# Reading a nanobody interface on an Hpt domain

The starting design was a 118-residue nanobody set against an Hpt domain-containing protein from Gammaproteobacteria. Every structure and effect described here was predicted, and none rests on a binding measurement.

Target sequence: MTSDQLLILPLLDKSVIQTMSNDVGADTCQQLSLLFIHELEQLLQKISLAIEQQQVSDVIDAVHILKNSAALYGAARLAWIASEIHEDTSYTTTELLQRSGDLVNIAQQTLFRYQAHFKDENKRKGFND

Starting nanobody: QVQLQESGGGLVQAGGSLRLSCAGSGRTLSEYDMAWFRQAPGKEREFVSSIVAGLDVAVYRDSVKGRFTIARDNAANAVYLQMNSLKPEDTAVYYCAASNEDTRKLYWGQGTQVTVSS

Predicted complex (target, then binder):
Amino acid sequence: MTSDQLLILPLLDKSVIQTMSNDVGADTCQQLSLLFIHELEQLLQKISLAIEQQQVSDVIDAVHILKNSAALYGAARLAWIASEIHEDTSYTTTELLQRSGDLVNIAQQTLFRYQAHFKDENKRKGFND
Amino acid sequence: QVQLQESGGGLVQAGGSLRLSCAGSGRTLSEYDMAWFRQAPGKEREFVSSIVAGLDVAVYRDSVKGRFTIARDNAANAVYLQMNSLKPEDTAVYYCAASNEDTRKLYWGQGTQVTVSS
Repeated sequence: MTSDQLLILPLLDKSVIQTMSNDVGADTCQQLSLLFIHELEQLLQKISLAIEQQQVSDVIDAVHILKNSAALYGAARLAWIASEIHEDTSYTTTELLQRSGDLVNIAQQTLFRYQAHFKDENKRKGFND
Repeated sequence: QVQLQESGGGLVQAGGSLRLSCAGSGRTLSEYDMAWFRQAPGKEREFVSSIVAGLDVAVYRDSVKGRFTIARDNAANAVYLQMNSLKPEDTAVYYCAASNEDTRKLYWGQGTQVTVSS
């Protein structure tokens, strides 16, 4: 998938979230999604540090975990770039580290998108629209 | 449908600055992920920068980080690309793009030429 085709993929796929909510209930879906946000924060820090230290195997290992979590929670854009990095064996070390920087940027956008969607609980409970 | 029109391109000396504008009509751009792409002669179109719908979260191609800044102006229904410290390799046609998460459609502007001379 080319760089312009990445923009077609959502940061948050609402249909995946709705399916999860239907399967496990709204409260459980909320709790699981908050766990995903926490895991994403930790993996983002781990990947960023591994890039800085040029530890390619640590990048790949963390990206593998991130790929699976992102797919499960509907972070389609992030899942795609994580899959590209994990599965494409043609990257040089320099290219892989550069592409992993792109992944970090998309992960930061994904984190903010999910936080805005799921961590607005106090506002949701405290007002009538 | 959203329609996009770029402007602000031109000829500039290396080290100079330009500000590209992407004006939207038909829809409010704040609802879209917005991006800039560029295409140099004989090359594939490449990603430059994007900004998330409704948020100030932006990403940049490594070769432009620290030199280019993407920004929204919701009052003007526009997105800008401020380009500083321009280099000859930045010479390209720059395209604005909009992506709607819900429809998974990508809308393109017509492009604006940026030429950076030595």

Residues are numbered sequentially along each chain, without an antibody numbering scheme.

The nanobody's CDR3 lay along the target's Leu7 to Lys14, with Glu101, Asp102 and Arg104 forming salt bridges to target Arg113, Lys14 and Asp13, respectively. CDR2 valines rested on the target helix carrying Asn105, Gln109 and Phe112. In CDR1, Asp33 paired with target Arg77, while framework residues Phe37 and Trp108 lay against target Asp4.

## Mutant 1: position 55

Leucine 55 in CDR2, which only grazed target Phe112 and Arg113, was changed to phenylalanine. The predicted effect was strongly negative. No reliable pose emerged, perhaps because a rigid aromatic ring was hard to fit beside the helix.

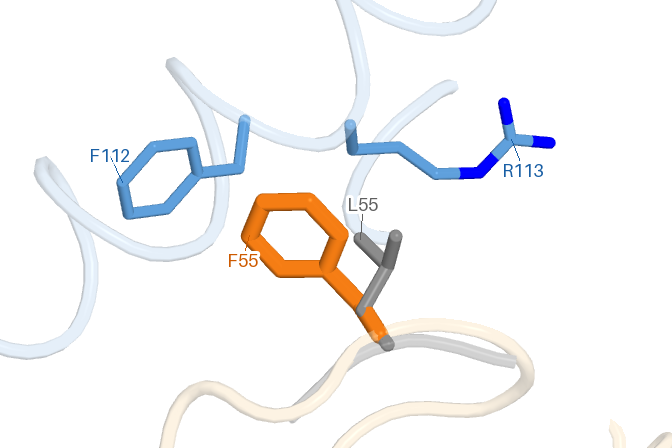
Leucine 55 to phenylalanine, overlaid on the earlier pose near target Phe112 and Arg113, with the old side chain gray, the new one orange and target residues blue. The close-ups each come from a single predicted structure, whose polar contacts are dashed; the discussion ignores those that don't recur across predictions.

## Mutant 2: positions 101 and 102

Two CDR3 changes came together: glutamate 101 to glutamine and aspartate 102 to tyrosine. Besides their salt bridges to target Arg113 and Lys14, Glu101 had touched target Pro10 and hydrogen-bonded to the Leu11 backbone.

By the model, this mutant was far less likely to bind, and its placement was uncertain. Removing negative charges opposite basic residues is a plausible cause, though neither change was isolated.

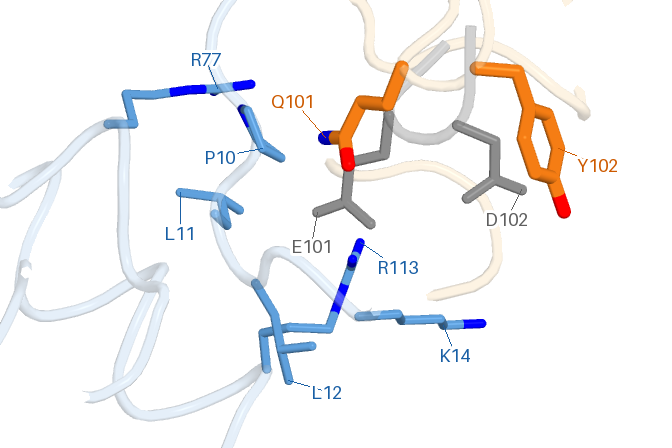
Glutamate 101 to glutamine and aspartate 102 to tyrosine, with target Leu11, Lys14 and Arg113.

## Mutant 3: position 35

Alanine 35 in CDR1, which rested against target Leu7, was changed to valine. The predicted effect was large and positive, making this the current lead.

Val35 itself hardly met Leu7, but the pose moved. Binder Asp33 switched from target Arg77 to Arg113, and framework Arg45 and Phe47 reached target Asp4 and Asn105. Binder Val52 left target Leu11, and Val57 left Gln109. The extra bulk probably helped by reseating the nanobody.

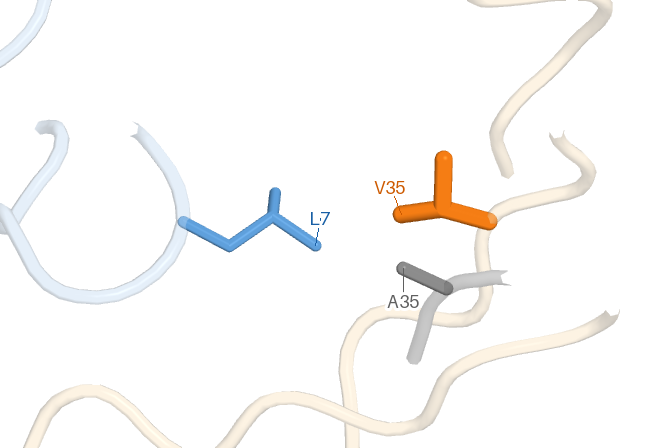
Alanine 35 to valine beside target Leu7.

## Mutant 4: position 104

Arginine 104 in CDR3, lying against target Pro10 in the current lead, was changed to phenylalanine. The model judged the mutant less likely to bind. The ring still touched Pro10, so the cost may have come from losing positive charge near target Asp13.

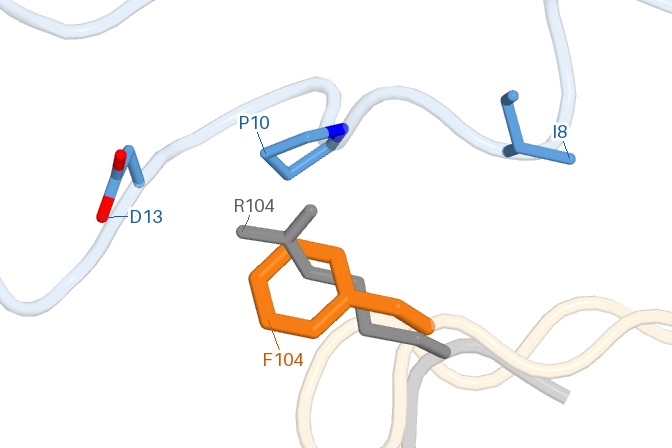
Arginine 104 to phenylalanine near target Ile8, Pro10 and Asp13.

## Mutant 5: positions 33 and 55

This mutant combined aspartate 33 to lysine with leucine 55 to proline. Asp33 had paired with target Arg113, and Leu55 had rested on target Ala116.

The predicted effect was sharply negative, and the model could not settle on a pose. Lysine may have been repelled by Arg113, proline may have distorted CDR2, or both.

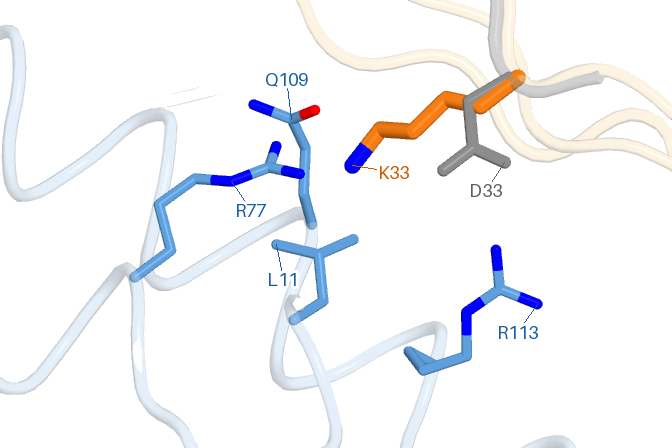
Aspartate 33 to lysine, overlaid on the earlier pose near target Arg77 and Arg113.

## Mutant 6: position 55

Leucine 55 to phenylalanine was tried again, now with Val35 present and the leucine against target Ala116. Binding became much less likely, by the model. Again there was no dependable pose, suggesting that the ring fitted poorly in either setting.

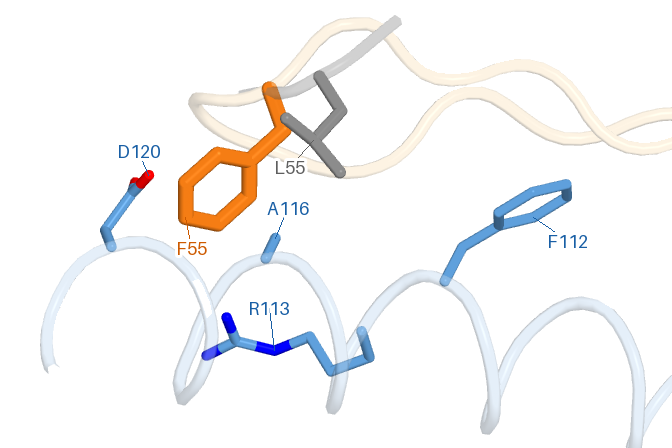
Leucine 55 to phenylalanine near target Phe112, Arg113, Ala116 and Asp120.

## Mutant 7: positions 35 and 50

The changes were valine 35 to alanine and, in CDR2, serine 50 to asparagine. Val35 had brushed target Leu7, and Ser50 had hydrogen-bonded to target Gln109.

Their predicted effect was strongly negative. Ala35 rested on Leu7 and Asn50 kept the hydrogen bond, but the pose moved and binder Val59 lost target Phe112. Undoing the valine's benefit would fit mutant 3, although asparagine may have contributed.

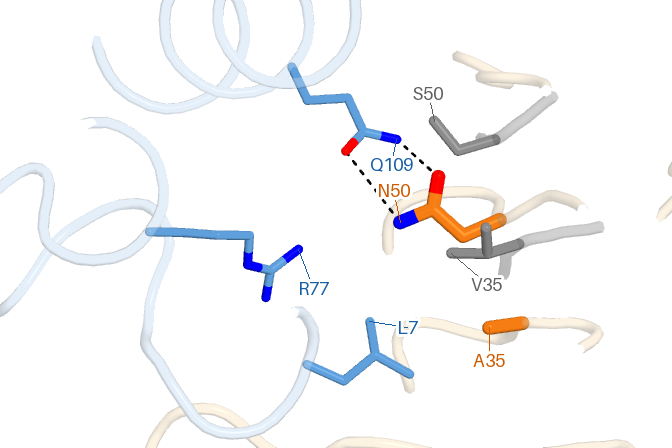
Serine 50 to asparagine and valine 35 to alanine, with target Leu7, Arg77 and Gln109.

## Mutant 8: position 99

Serine 99 in CDR3, in light contact with target Leu7 and Arg77, was changed to threonine. The model found this mutant more likely to bind, and it became the current lead. The contacts were unchanged and do not explain the gain, though threonine's branched side chain might have steadied the loop.

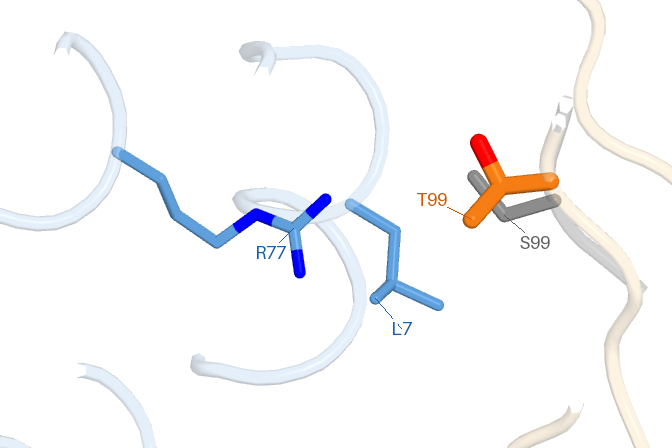
Serine 99 to threonine near target Leu7 and Arg77.

## Mutant 9: position 56

Aspartate 56 in CDR2, which had no lasting contact with the target, was changed to proline. A large negative effect was predicted. Proline made no lasting contact either, but binder Phe47 lost its touch on target Gln109. Proline restricts the backbone, so it may have reshaped CDR2 and disturbed contacts elsewhere.

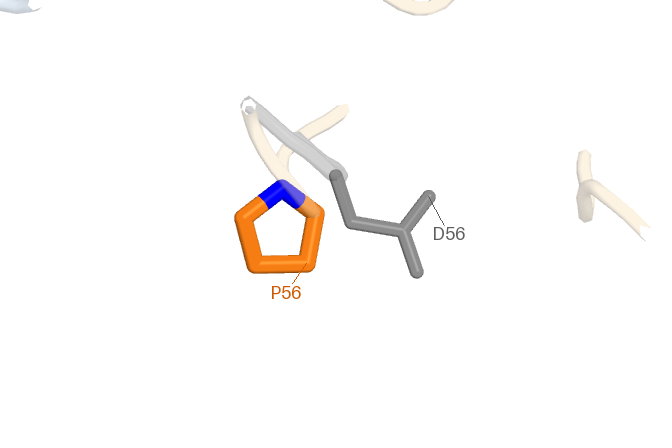
Aspartate 56 to proline, with no target residue close enough to draw.

## Mutant 10: positions 52 and 101

This mutant paired valine 52 to isoleucine with glutamate 101 to aspartate. Val52 had touched target Gln109 and Arg113. Glu101 had lain against target Pro10 and Leu11, hydrogen-bonded to the Leu11 and Leu12 backbone, and paired with Arg113.

The predicted effect was positive, and both changes entered the current lead. Asp101 kept all of glutamate's interactions, while Ile52 touched only Gln109. Binder Leu106 gained target Asp4 and Ile8, and Trp108 hydrogen-bonded to Asp4, as Phe37 and Arg45 withdrew from that area. The shorter acid may have drawn CDR3 closer, but the credit cannot be divided.

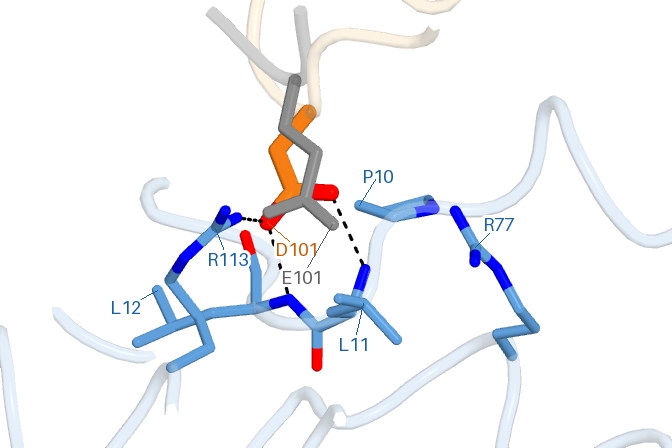
Glutamate 101 to aspartate among target Pro10, Leu11, Leu12 and Arg113.

## Mutant 11: positions 50 and 55

Next came serine 50 to tyrosine and leucine 55 to lysine, replacing a hydrogen bond to target Gln109 and a contact with target Ala116. The predicted effect was essentially neutral, so the current lead stayed.

Tyr50 lay against target Leu11 and Gln109 and hydrogen-bonded to Arg77, while the flexible Lys55 paired with target Asp120. Binder Leu106 and Trp108 lost interactions with target Asp4, however, so gains and losses may have cancelled.

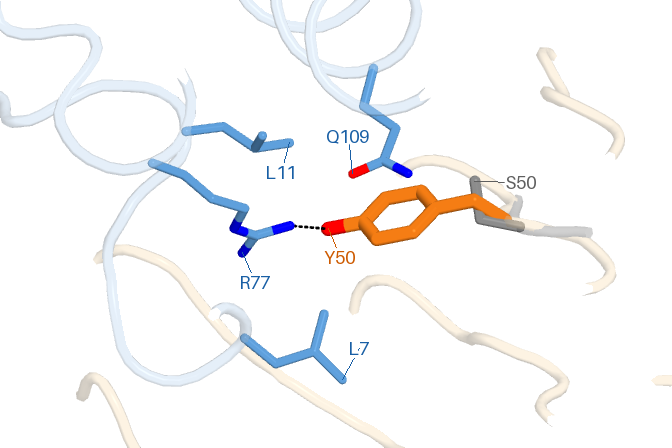
Serine 50 to tyrosine near target Leu11, Arg77 and Gln109.

## Mutant 12: position 59

Valine 59 in CDR2, nestled against target Gln108, Gln109 and Phe112, was changed to asparagine. By the model, the mutant was far less likely to bind.

Asn59 touched target Asn105 instead, and binder Phe47, Leu55 and Val57 lost contacts along the same helix. Despite new contacts elsewhere, a polar amide seemed a poor substitute for valine's hydrophobic surface.

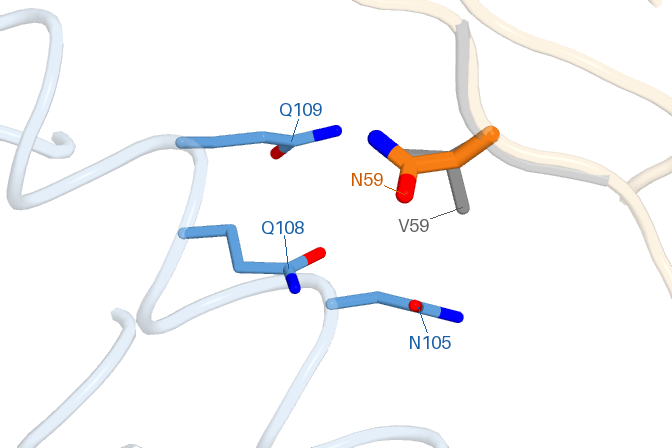
Valine 59 to asparagine near target Asn105, Gln108 and Gln109, with the old binder overlaid on the new pose.

## Mutant 13: positions 52 and 102

The changes were isoleucine 52 to alanine and aspartate 102 to glutamate. Ile52 had rested on target Gln109, and Asp102 had both leaned on target Lys14 and paired with its charge.

The predicted effect was heavily negative. Ala52 still touched Gln109 and Glu102 kept only the salt bridge. The pose moved, with binder Asp33 reaching target Arg77 and contacts with target Asn105, Gln108 and Ala116 falling away. Either the smaller side chain or the longer acid could have unseated the nanobody.

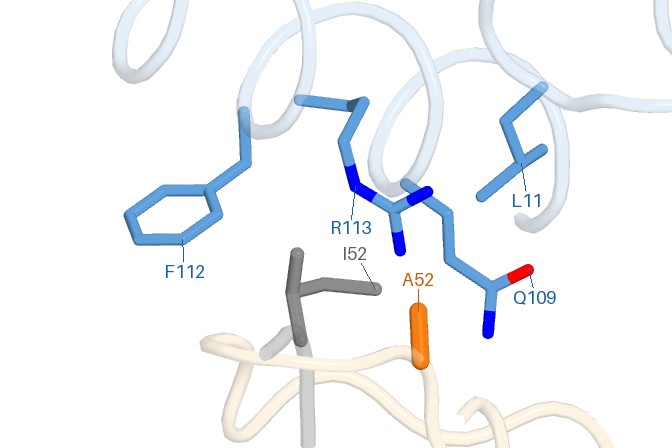
Isoleucine 52 to alanine near target Leu11, Gln109, Phe112 and Arg113.

## Mutant 14: positions 99 and 104

This mutant combined threonine 99 to asparagine with arginine 104 to serine. In the current lead, Thr99 hydrogen-bonded to the target's Leu7 backbone, while Arg104 touched target Pro10 and paired with Asp13.

The model rated binding much less likely and found no trustworthy pose. Losing the arginine's charge would agree with mutant 4, but asparagine may also have disrupted the loop.

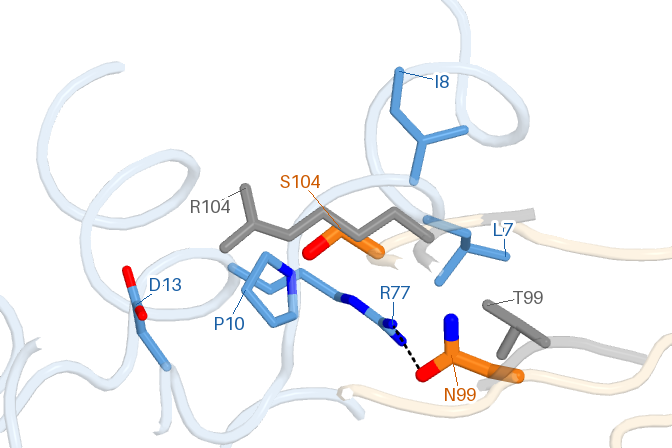
Arginine 104 to serine and threonine 99 to asparagine, with target Leu7, Pro10 and Asp13.

## Mutant 15: position 101

Aspartate 101, which engaged the target's Pro10 to Leu12 loop and Arg113, was changed to leucine. The predicted effect was strongly negative, leaving the pose unresolved. Leucine is similar in shape, but its side chain offers neither charge nor hydrogen bonds, which probably explains the loss.

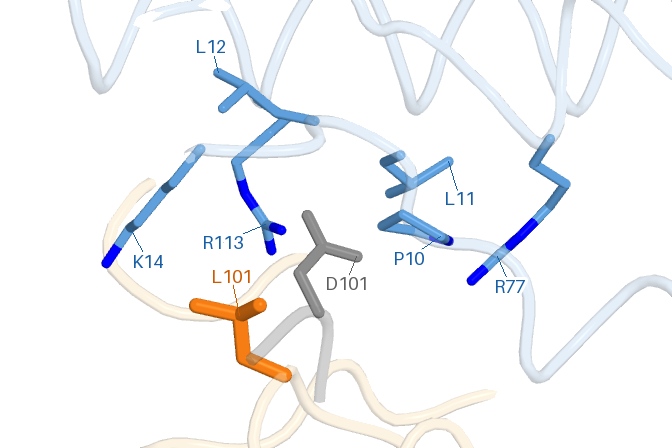
Aspartate 101 to leucine, overlaid on the earlier pose near target Leu11, Leu12 and Arg113.

## What the predictions favor

Mutant 10 was the best design overall, carrying alanine 35 to valine, valine 52 to isoleucine, serine 99 to threonine and glutamate 101 to aspartate. Its interface was confidently modelled, and it was predicted to be far more likely to bind than the start.

Final nanobody: QVQLQESGGGLVQAGGSLRLSCAGSGRTLSEYDMVWFRQAPGKEREFVSSIIAGLDVAVYRDSVKGRFTIARDNAANAVYLQMNSLKPEDTAVYYCAATNDDTRKLYWGQGTQVTVSS

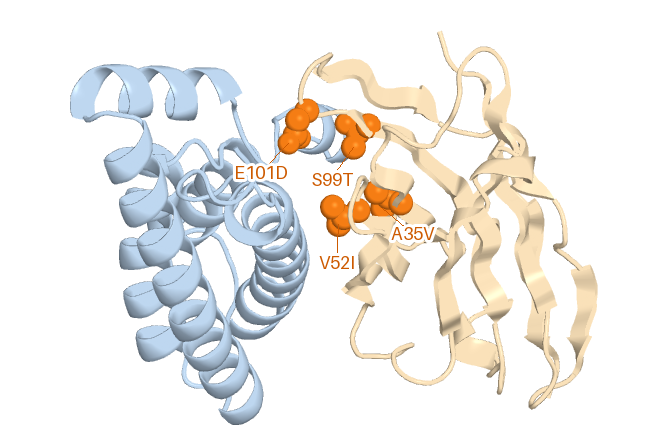
The final complex, with the target pale blue, the binder pale orange and side chains that differ from the start as orange spheres.

The predictions favored complementary charges, above all an acid at binder position 101, joining the target's Leu11 and Leu12 backbone to Arg113. Arg104 was preferred near target Asp13. Asp33 facing target Arg113 and Asp102 facing Lys14 also looked worth keeping, though neither was changed alone.

They also favored modest, branched side chains: Val35 and Thr99 near target Leu7, Val59 against target Phe112 and, less certainly, Ile52 against target Gln109. Binder Leu106 and Trp108 covered the target's Asp4 to Ile8 helix but were never varied.

The model argued against removing those charges, putting a polar amide at 59, placing phenylalanine at 55 or stiffening CDR2 with proline at 56.